The target was a DeoR family transcriptional regulator from Oscillospiraceae.

Target sequence: MENKSIEEIANSQKNFLSTKEVAAVLGISPLTFRRRVEEYAELFPIERVGRIYRIPKEPFIAYVRTGKAHK

Starting minibinder sequence: MLTPAEAERELNRRLDRLQRILDRLLAADERGDRRAMAAIKREMGREARAYLRFFKASGVESQYDTEQIRDFLAVAFDDAGEEFYNRVMSE

Structure prediction before any mutation:
């Protein structure tokens, strides 16, 4: 159900994505993303603000589209 | 009864407890312990309900606090987390 296209996210006005949004694009649960967050941080930037993670949109989209790490 | 500053400190202490519960959930998930996960999720639900009731009663208006509890609920319960949040906040 929550399979947002990468195009919808790329065209949004957001600068940051939430854990739930990133997990949905990757096709995994938010729990799985959170458990493996250090591994994903090798592939795209992940910022921590207190207890929550925020993911810069553009490097994440670049990673998804190319399969290559983007910083 | 509590001042805004005292309410914010209590909310923060409750978020720290929720973080510790989440850390235990992540560890249980890593080792594949489904029984522990079910028990920890029930604990998360109880603590999250208590948090939301306190938050609502406190009158504190904080986007940051709201964002944090919604994230905890999304991690623990996926889509059901938003339903949980809305239900408790409407009570």
């Amino acid at each position: 159900m929550e399979n947002k296209s990468i195009e919808e996210i790329a065209n949004s006005q957001k600068n940051f994505l939430s854990t739930k949004e990133v997990a949905a694009v990757l096709g995994i649960s938010p729990l799985t993303f959170r458990r493996r967050v250090e591994e994903y941080a090798e592939l795209f930037p992940i910022e921590r603000v207190g207890r929550i993670y925020r993911i810069p949109k553009e490097p994440f989209i670049a990673y998804v589209r190319t399969g290559k790490a983007h910083k | 009864m509590l001042t805004p500053a005292e309410a914010e400190r209590e909310l923060n202490r409750r978020l720290d407890r929720l973080q510790r519960i989440l850390d235990r959930l992540l560890a249980a998930d890593e080792r594949g312990d489904r029984r522990a996960m079910a028990a920890i999720k029930r604990e998360m639900g109880r603590e999250a309900r208590a948090y939301l009731r306190f938050f609502k009663a406190s009158g504190v208006e904080s986007q940051y606090d709201t964002e944090q509890i919604r994230d905890f609920l999304a991690v623990a319960f996926d889509d059901a987390g938003e339903e949980f949040y809305n239900r408790v906040m409407s009570e």

All structures here were computed models, and all binding outcomes were predictions drawn from them rather than measurements.

The first trial introduced L15K and E67R into the starting design, the initial parent. Relative to it, the pair made the predicted interaction far weaker. Binder L15, in helix 1, had rested against target R51, and binder E67, in helix 3, had formed a salt bridge with target R54. The variant could not be placed reliably on the target. Each mutation put a positive charge beside an arginine, so repulsion was a plausible cause.

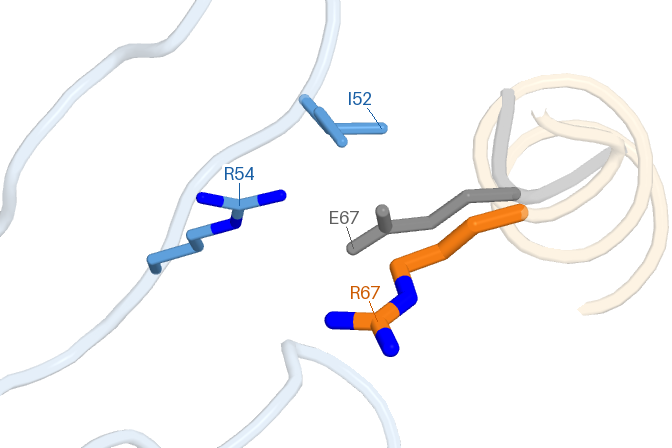
E67R is overlaid on the parent's pose near target I52 and R54, with the old side chain gray, the new one orange and target residues blue. In every panel, a dashed line is a polar contact in that particular model; the description keeps to bonds found in a majority of the models.

With L25F and L26V, both in helix 1, the binder likely ranked below the parent. F25 kept the contact with target L31, whereas the shorter V26 lost it and touched only target R34 and R35. Binder E30 also lost its salt bridge to R35, and binder V75 and D78 lost contacts, suggesting that the reshaped patch sat less snugly.

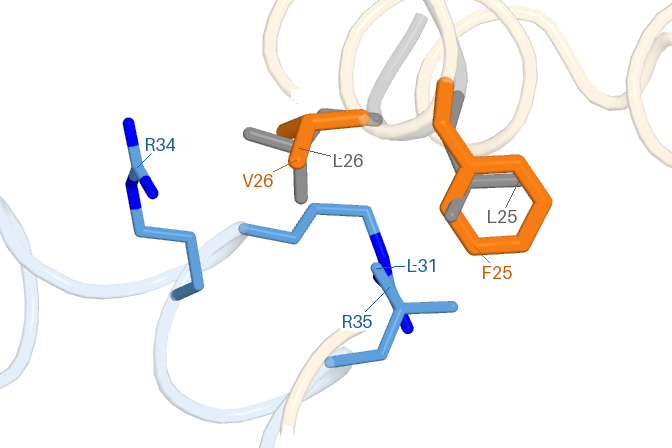
L26V and L25F are shown with target L31, R34 and R35.

A74S and V75T, in helix 3, were expected to leave binding about as it was. S74 only grazed target K20, against which the alanine had lain, and T75 kept target L31 but lost R34. A new hydrogen bond from binder D71 to target T19 may have compensated. The parent was retained.

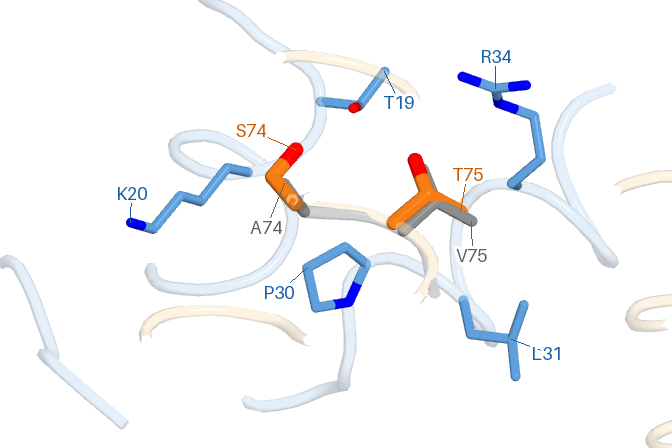
V75T and A74S are shown with target T19, K20, P30, L31 and R34.

The next trial combined L22Y and V75W, and the predicted verdict was a severely impaired binder. In the parent, L22 of helix 1 had brushed target R34, while V75 had nestled against target L31 and R34. No dependable complex emerged, perhaps because two large aromatic rings could not fit around the same arginine.

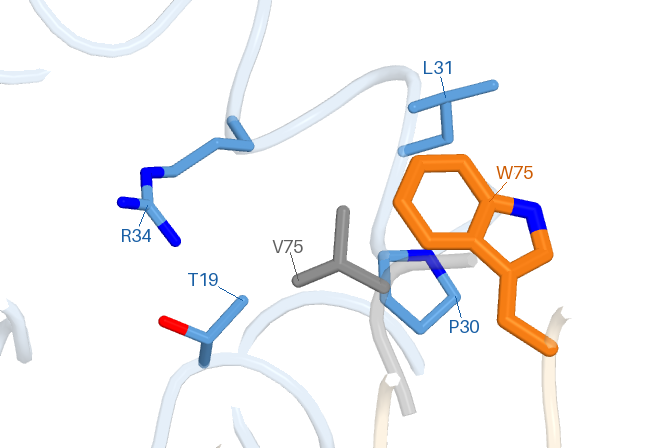
V75W is overlaid on the parent's pose near target T19, P30, L31 and R34.

When introduced together, Q19E in helix 1 and D71E in helix 3 improved predicted binding. Both original residues had made only glancing contacts. E19 formed salt bridges with target R34 and R48 and lay against R51. E71, one methylene longer than aspartate, hydrogen-bonded to target T19, paired with R34 and touched I52. Acids with enough reach appeared to suit this arginine-rich surface, although neither mutation was tested alone. The variant became the parent.

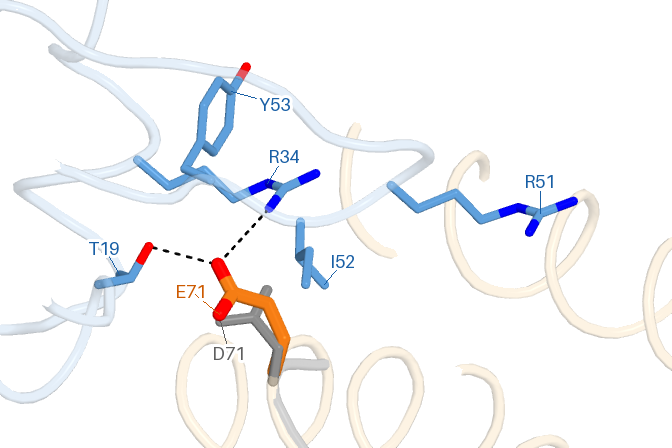
D71E is shown with target T19, R34, R51, I52 and Y53.

Relative to this parent, L15V and L26F made the modeled interaction much weaker. V15 still met target R51, and F26 still met target L31, R34 and R35. The losses fell on their neighbors: binder N12 gave up a hydrogen bond to R51, while binder D29 and E30 each lost an interaction with R35. The altered side-chain sizes may have shifted helix 1.

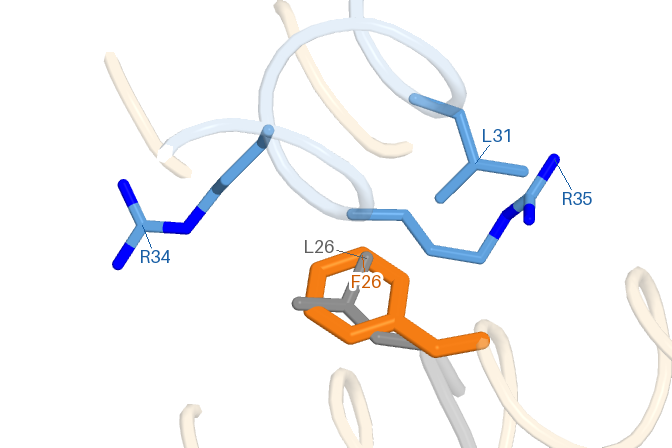
L26F is shown with target L31, R34 and R35.

With K41R and M44F, in helix 2, the binder likely ranked above the parent. Neither original residue had touched the target consistently; afterward R41 just reached target L31, and F44 still made no lasting contact. Binder E71 gained packing with target T19 and a hydrogen bond to the backbone of target Y53, while binder L22 eased away from target R34. Any benefit was probably indirect. Both mutations were carried forward.

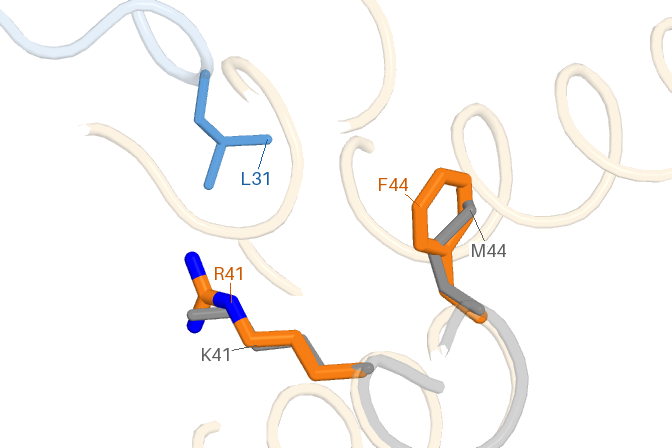
K41R and M44F are shown with target L31.

D29A and D78R were expected to weaken binding greatly. Binder D29, in helix 1, had lain against target L31 and formed a salt bridge with R35, and the binder's loop residue D78 had rested on target P30. The variant had no trustworthy binding pose. Removing two acids and adding an arginine probably made a poorer match for the positively charged site.

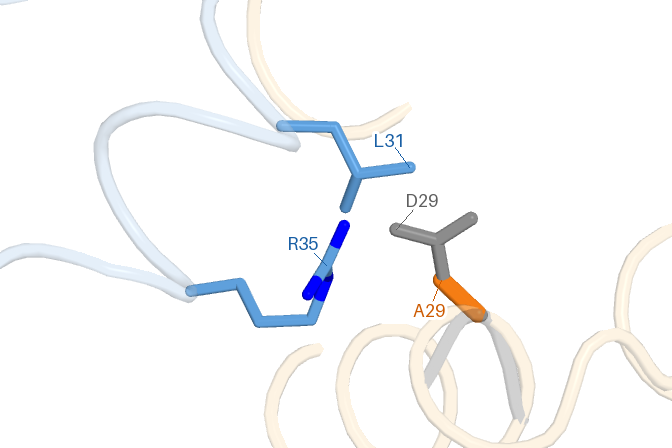
D29A is overlaid on the parent's pose near target L31 and R35.

For L15Q with F72D, the computed verdict was a much poorer binder. L15 and F72, the latter in helix 3, had both pressed against target R51. Q15 scarcely reached it, and binder N12 and Q68 lost their hydrogen bonds to it. D72 did form salt bridges with target R34 and R51, but charge pairing apparently could not replace the nonpolar packing and hydrogen bonds around R51.

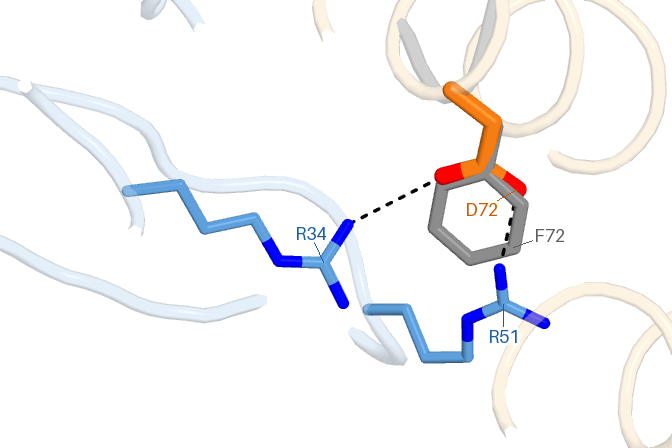
F72D is shown with target R34 and R51.

When placed in the parent, L15Y and E30K sharply impaired predicted binding. Y15 stayed against target R51, but binder N12 lost its backbone hydrogen bond to that residue, and binder E71 lost its bond to target Y53. Farther along helix 1, K30 only skimmed target R35, where the glutamate had made close contact. Both added bulk and charge repulsion could have contributed.

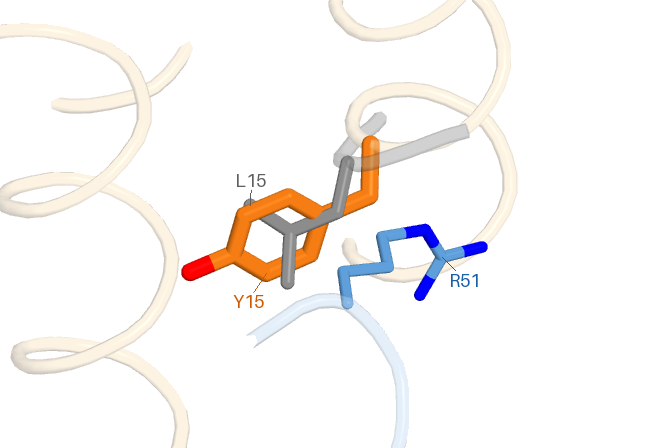
L15Y is shown with target R51.

Relative to the parent, D65F alone made the predicted interaction stronger. This helix 3 position had no persistent target contact before or after, but its neighbors rearranged. Binder Y64 settled against target G50 and hydrogen-bonded to R51, and binder Q68 traded some contacts with R51 for a hydrogen bond to the backbone of target V49. Binder E71 lost its salt bridge to target R34. The phenylalanine may have changed how the helix was seated, though the contacts did not show how. D65F joined the parent.

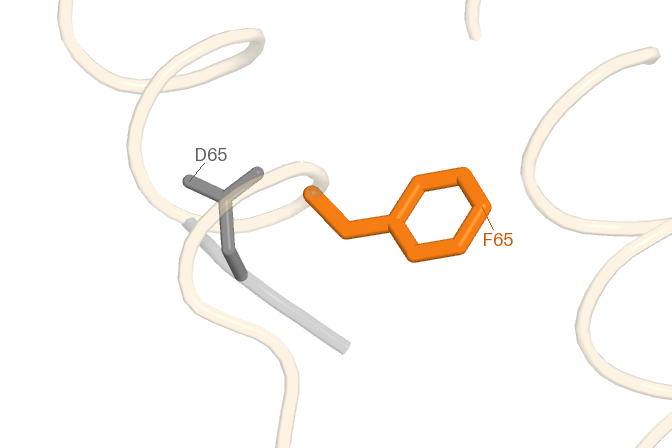
D65F is shown, with no target residue near enough to draw.

With L22W and F72T, the binder likely ranked far below the new parent. W22 made fuller contact with target R34 than the leucine had. However, F72 had covered target R51 and I52, and the small, polar T72 held on to neither. Binder E71 also lost its hydrogen bond to target Y53. Loss of the ring was a plausible cause, although crowding by the tryptophan could not be excluded.

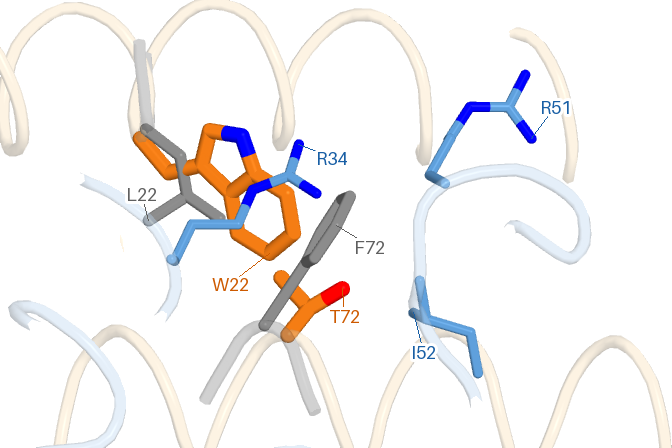
F72T and L22W are shown with target R34, R51 and I52.

E67Q and Q68L, in helix 3, were expected to weaken binding substantially. Neutral Q67 touched target I52 in place of the salt bridge with target R54. L68 leaned on target R51, but its side chain could not reproduce the glutamine's hydrogen bonds to the backbone of V49 and R51. Simple packing seemed a poor substitute for these polar interactions.

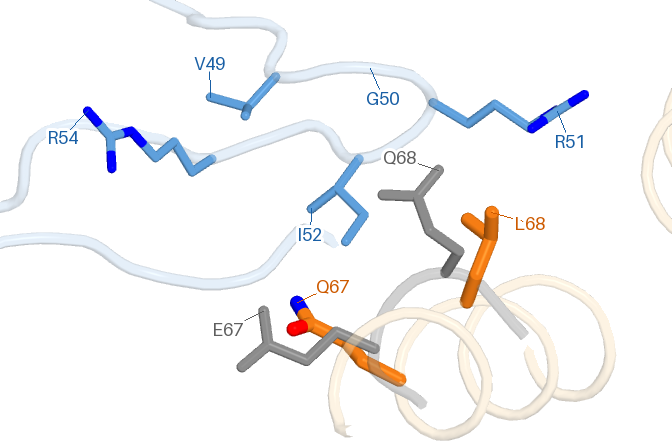
Q68L and E67Q are shown with target V49, G50, R51, I52 and R54.

For Y64W with A74V, the predicted verdict was an impaired binder. W64 remained against target G50 but lacked the tyrosine's hydrogen bond to R51. V74 gained contact with target K20 and P30, while binder E67 lost its salt bridge to target R54 and binder Q68 its bond to target V49. These losses apparently outweighed the gains, which included a restored salt bridge from binder E71 to target R34.

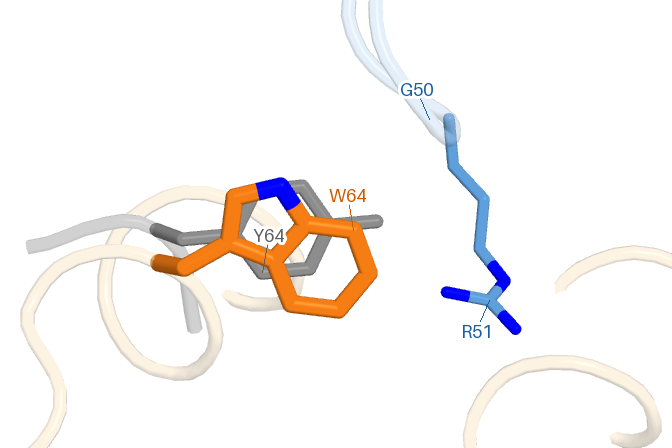
Y64W is shown with target G50 and R51.

When introduced into the parent, Q68L and D78F severely impaired modeled binding. Leucine removed the amide that had bonded to the target backbone at V49 and R51, and phenylalanine replaced a small acid beside target P30. The complex could not be modeled with confidence, but the earlier result with Q68L suggested that the missing amide was partly responsible.

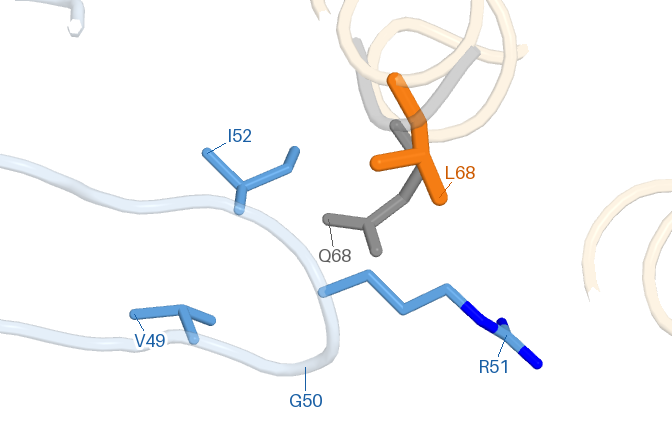
Q68L is shown with target V49, G50, R51 and I52.

Relative to the parent, L15F and E30Q made the computed interaction far weaker. Q30 exchanged a salt bridge with target R35 for a hydrogen bond and packing. F15 kept contact with target R51, but binder N12 and Y64 lost their hydrogen bonds to it. This trial alone could not separate the two effects.

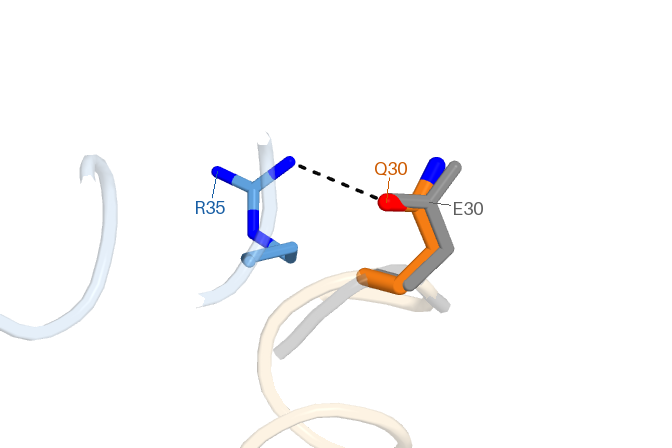
E30Q is shown with target R35.

With L15F by itself, the binder likely ranked far below the parent. F15 again touched target R51, and the same hydrogen bonds from binder N12 and Y64 disappeared. New salt bridges from binder E19 and E71 did not compensate. The ring was thus sufficient for a large predicted loss, probably because it disturbed the position of R51. Valine, glutamine and tyrosine at binder position 15 had also been accompanied by lost N12 hydrogen bonding, suggesting that leucine's particular shape mattered.

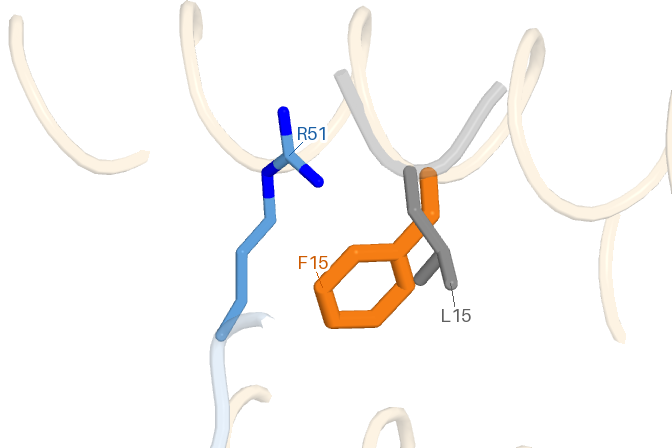
L15F is shown with target R51.

The best design overall carried Q19E, K41R, M44F, D65F and D71E. It was predicted to bind far better than the starting design, and its interface was modeled with confidence.

Final sequence: MLTPAEAERELNRRLDRLERILDRLLAADERGDRRAMAAIRREFGREARAYLRFFKASGVESQYFTEQIREFLAVAFDDAGEEFYNRVMSE

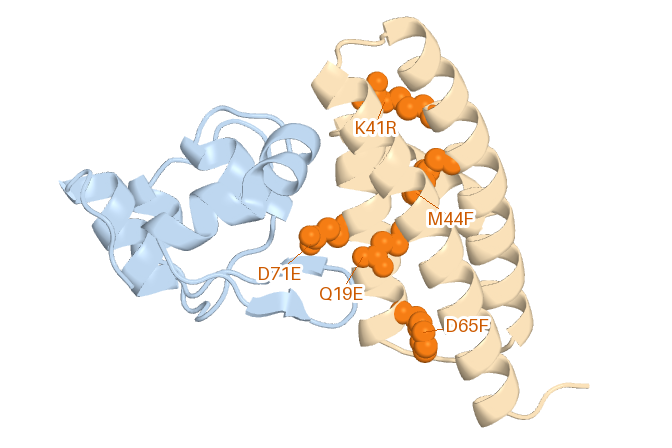
The final complex is shown with the target pale blue, the binder pale orange and the side chains that differ from the start as orange spheres.

Taken together, the predictions favored a binder that enclosed target R51 precisely. This meant leucine at binder position 15 and phenylalanine at 72 for packing, N12 and Y64 for hydrogen bonds, D16 for a salt bridge, and the amide of Q68 for the target backbone. Around this center they favored acids facing the other target arginines: E19 for R34 and R48, D29 and E30 for R35, and E67 and E71 for R54, with E71 also reaching target T19 and Y53. Moderately sized aliphatic side chains, binder L25, L26 and V75, suited the patch around target L31, although threonine at 75 was tolerated alongside serine at 74. Outside the main contacts, the models favored binder F65 and the pair R41 and F44.

The predictions disfavored an aromatic ring at binder position 15. On the less certain evidence of paired mutations, they also argued against other replacements of L15, removing or reversing the interface acids, losing F72 or the hydrogen-bonding groups of Y64 and Q68, resizing L26, and placing large rings at 22 or 75. Added salt bridges were favored only when the packing and hydrogen bonds around target R51 were preserved.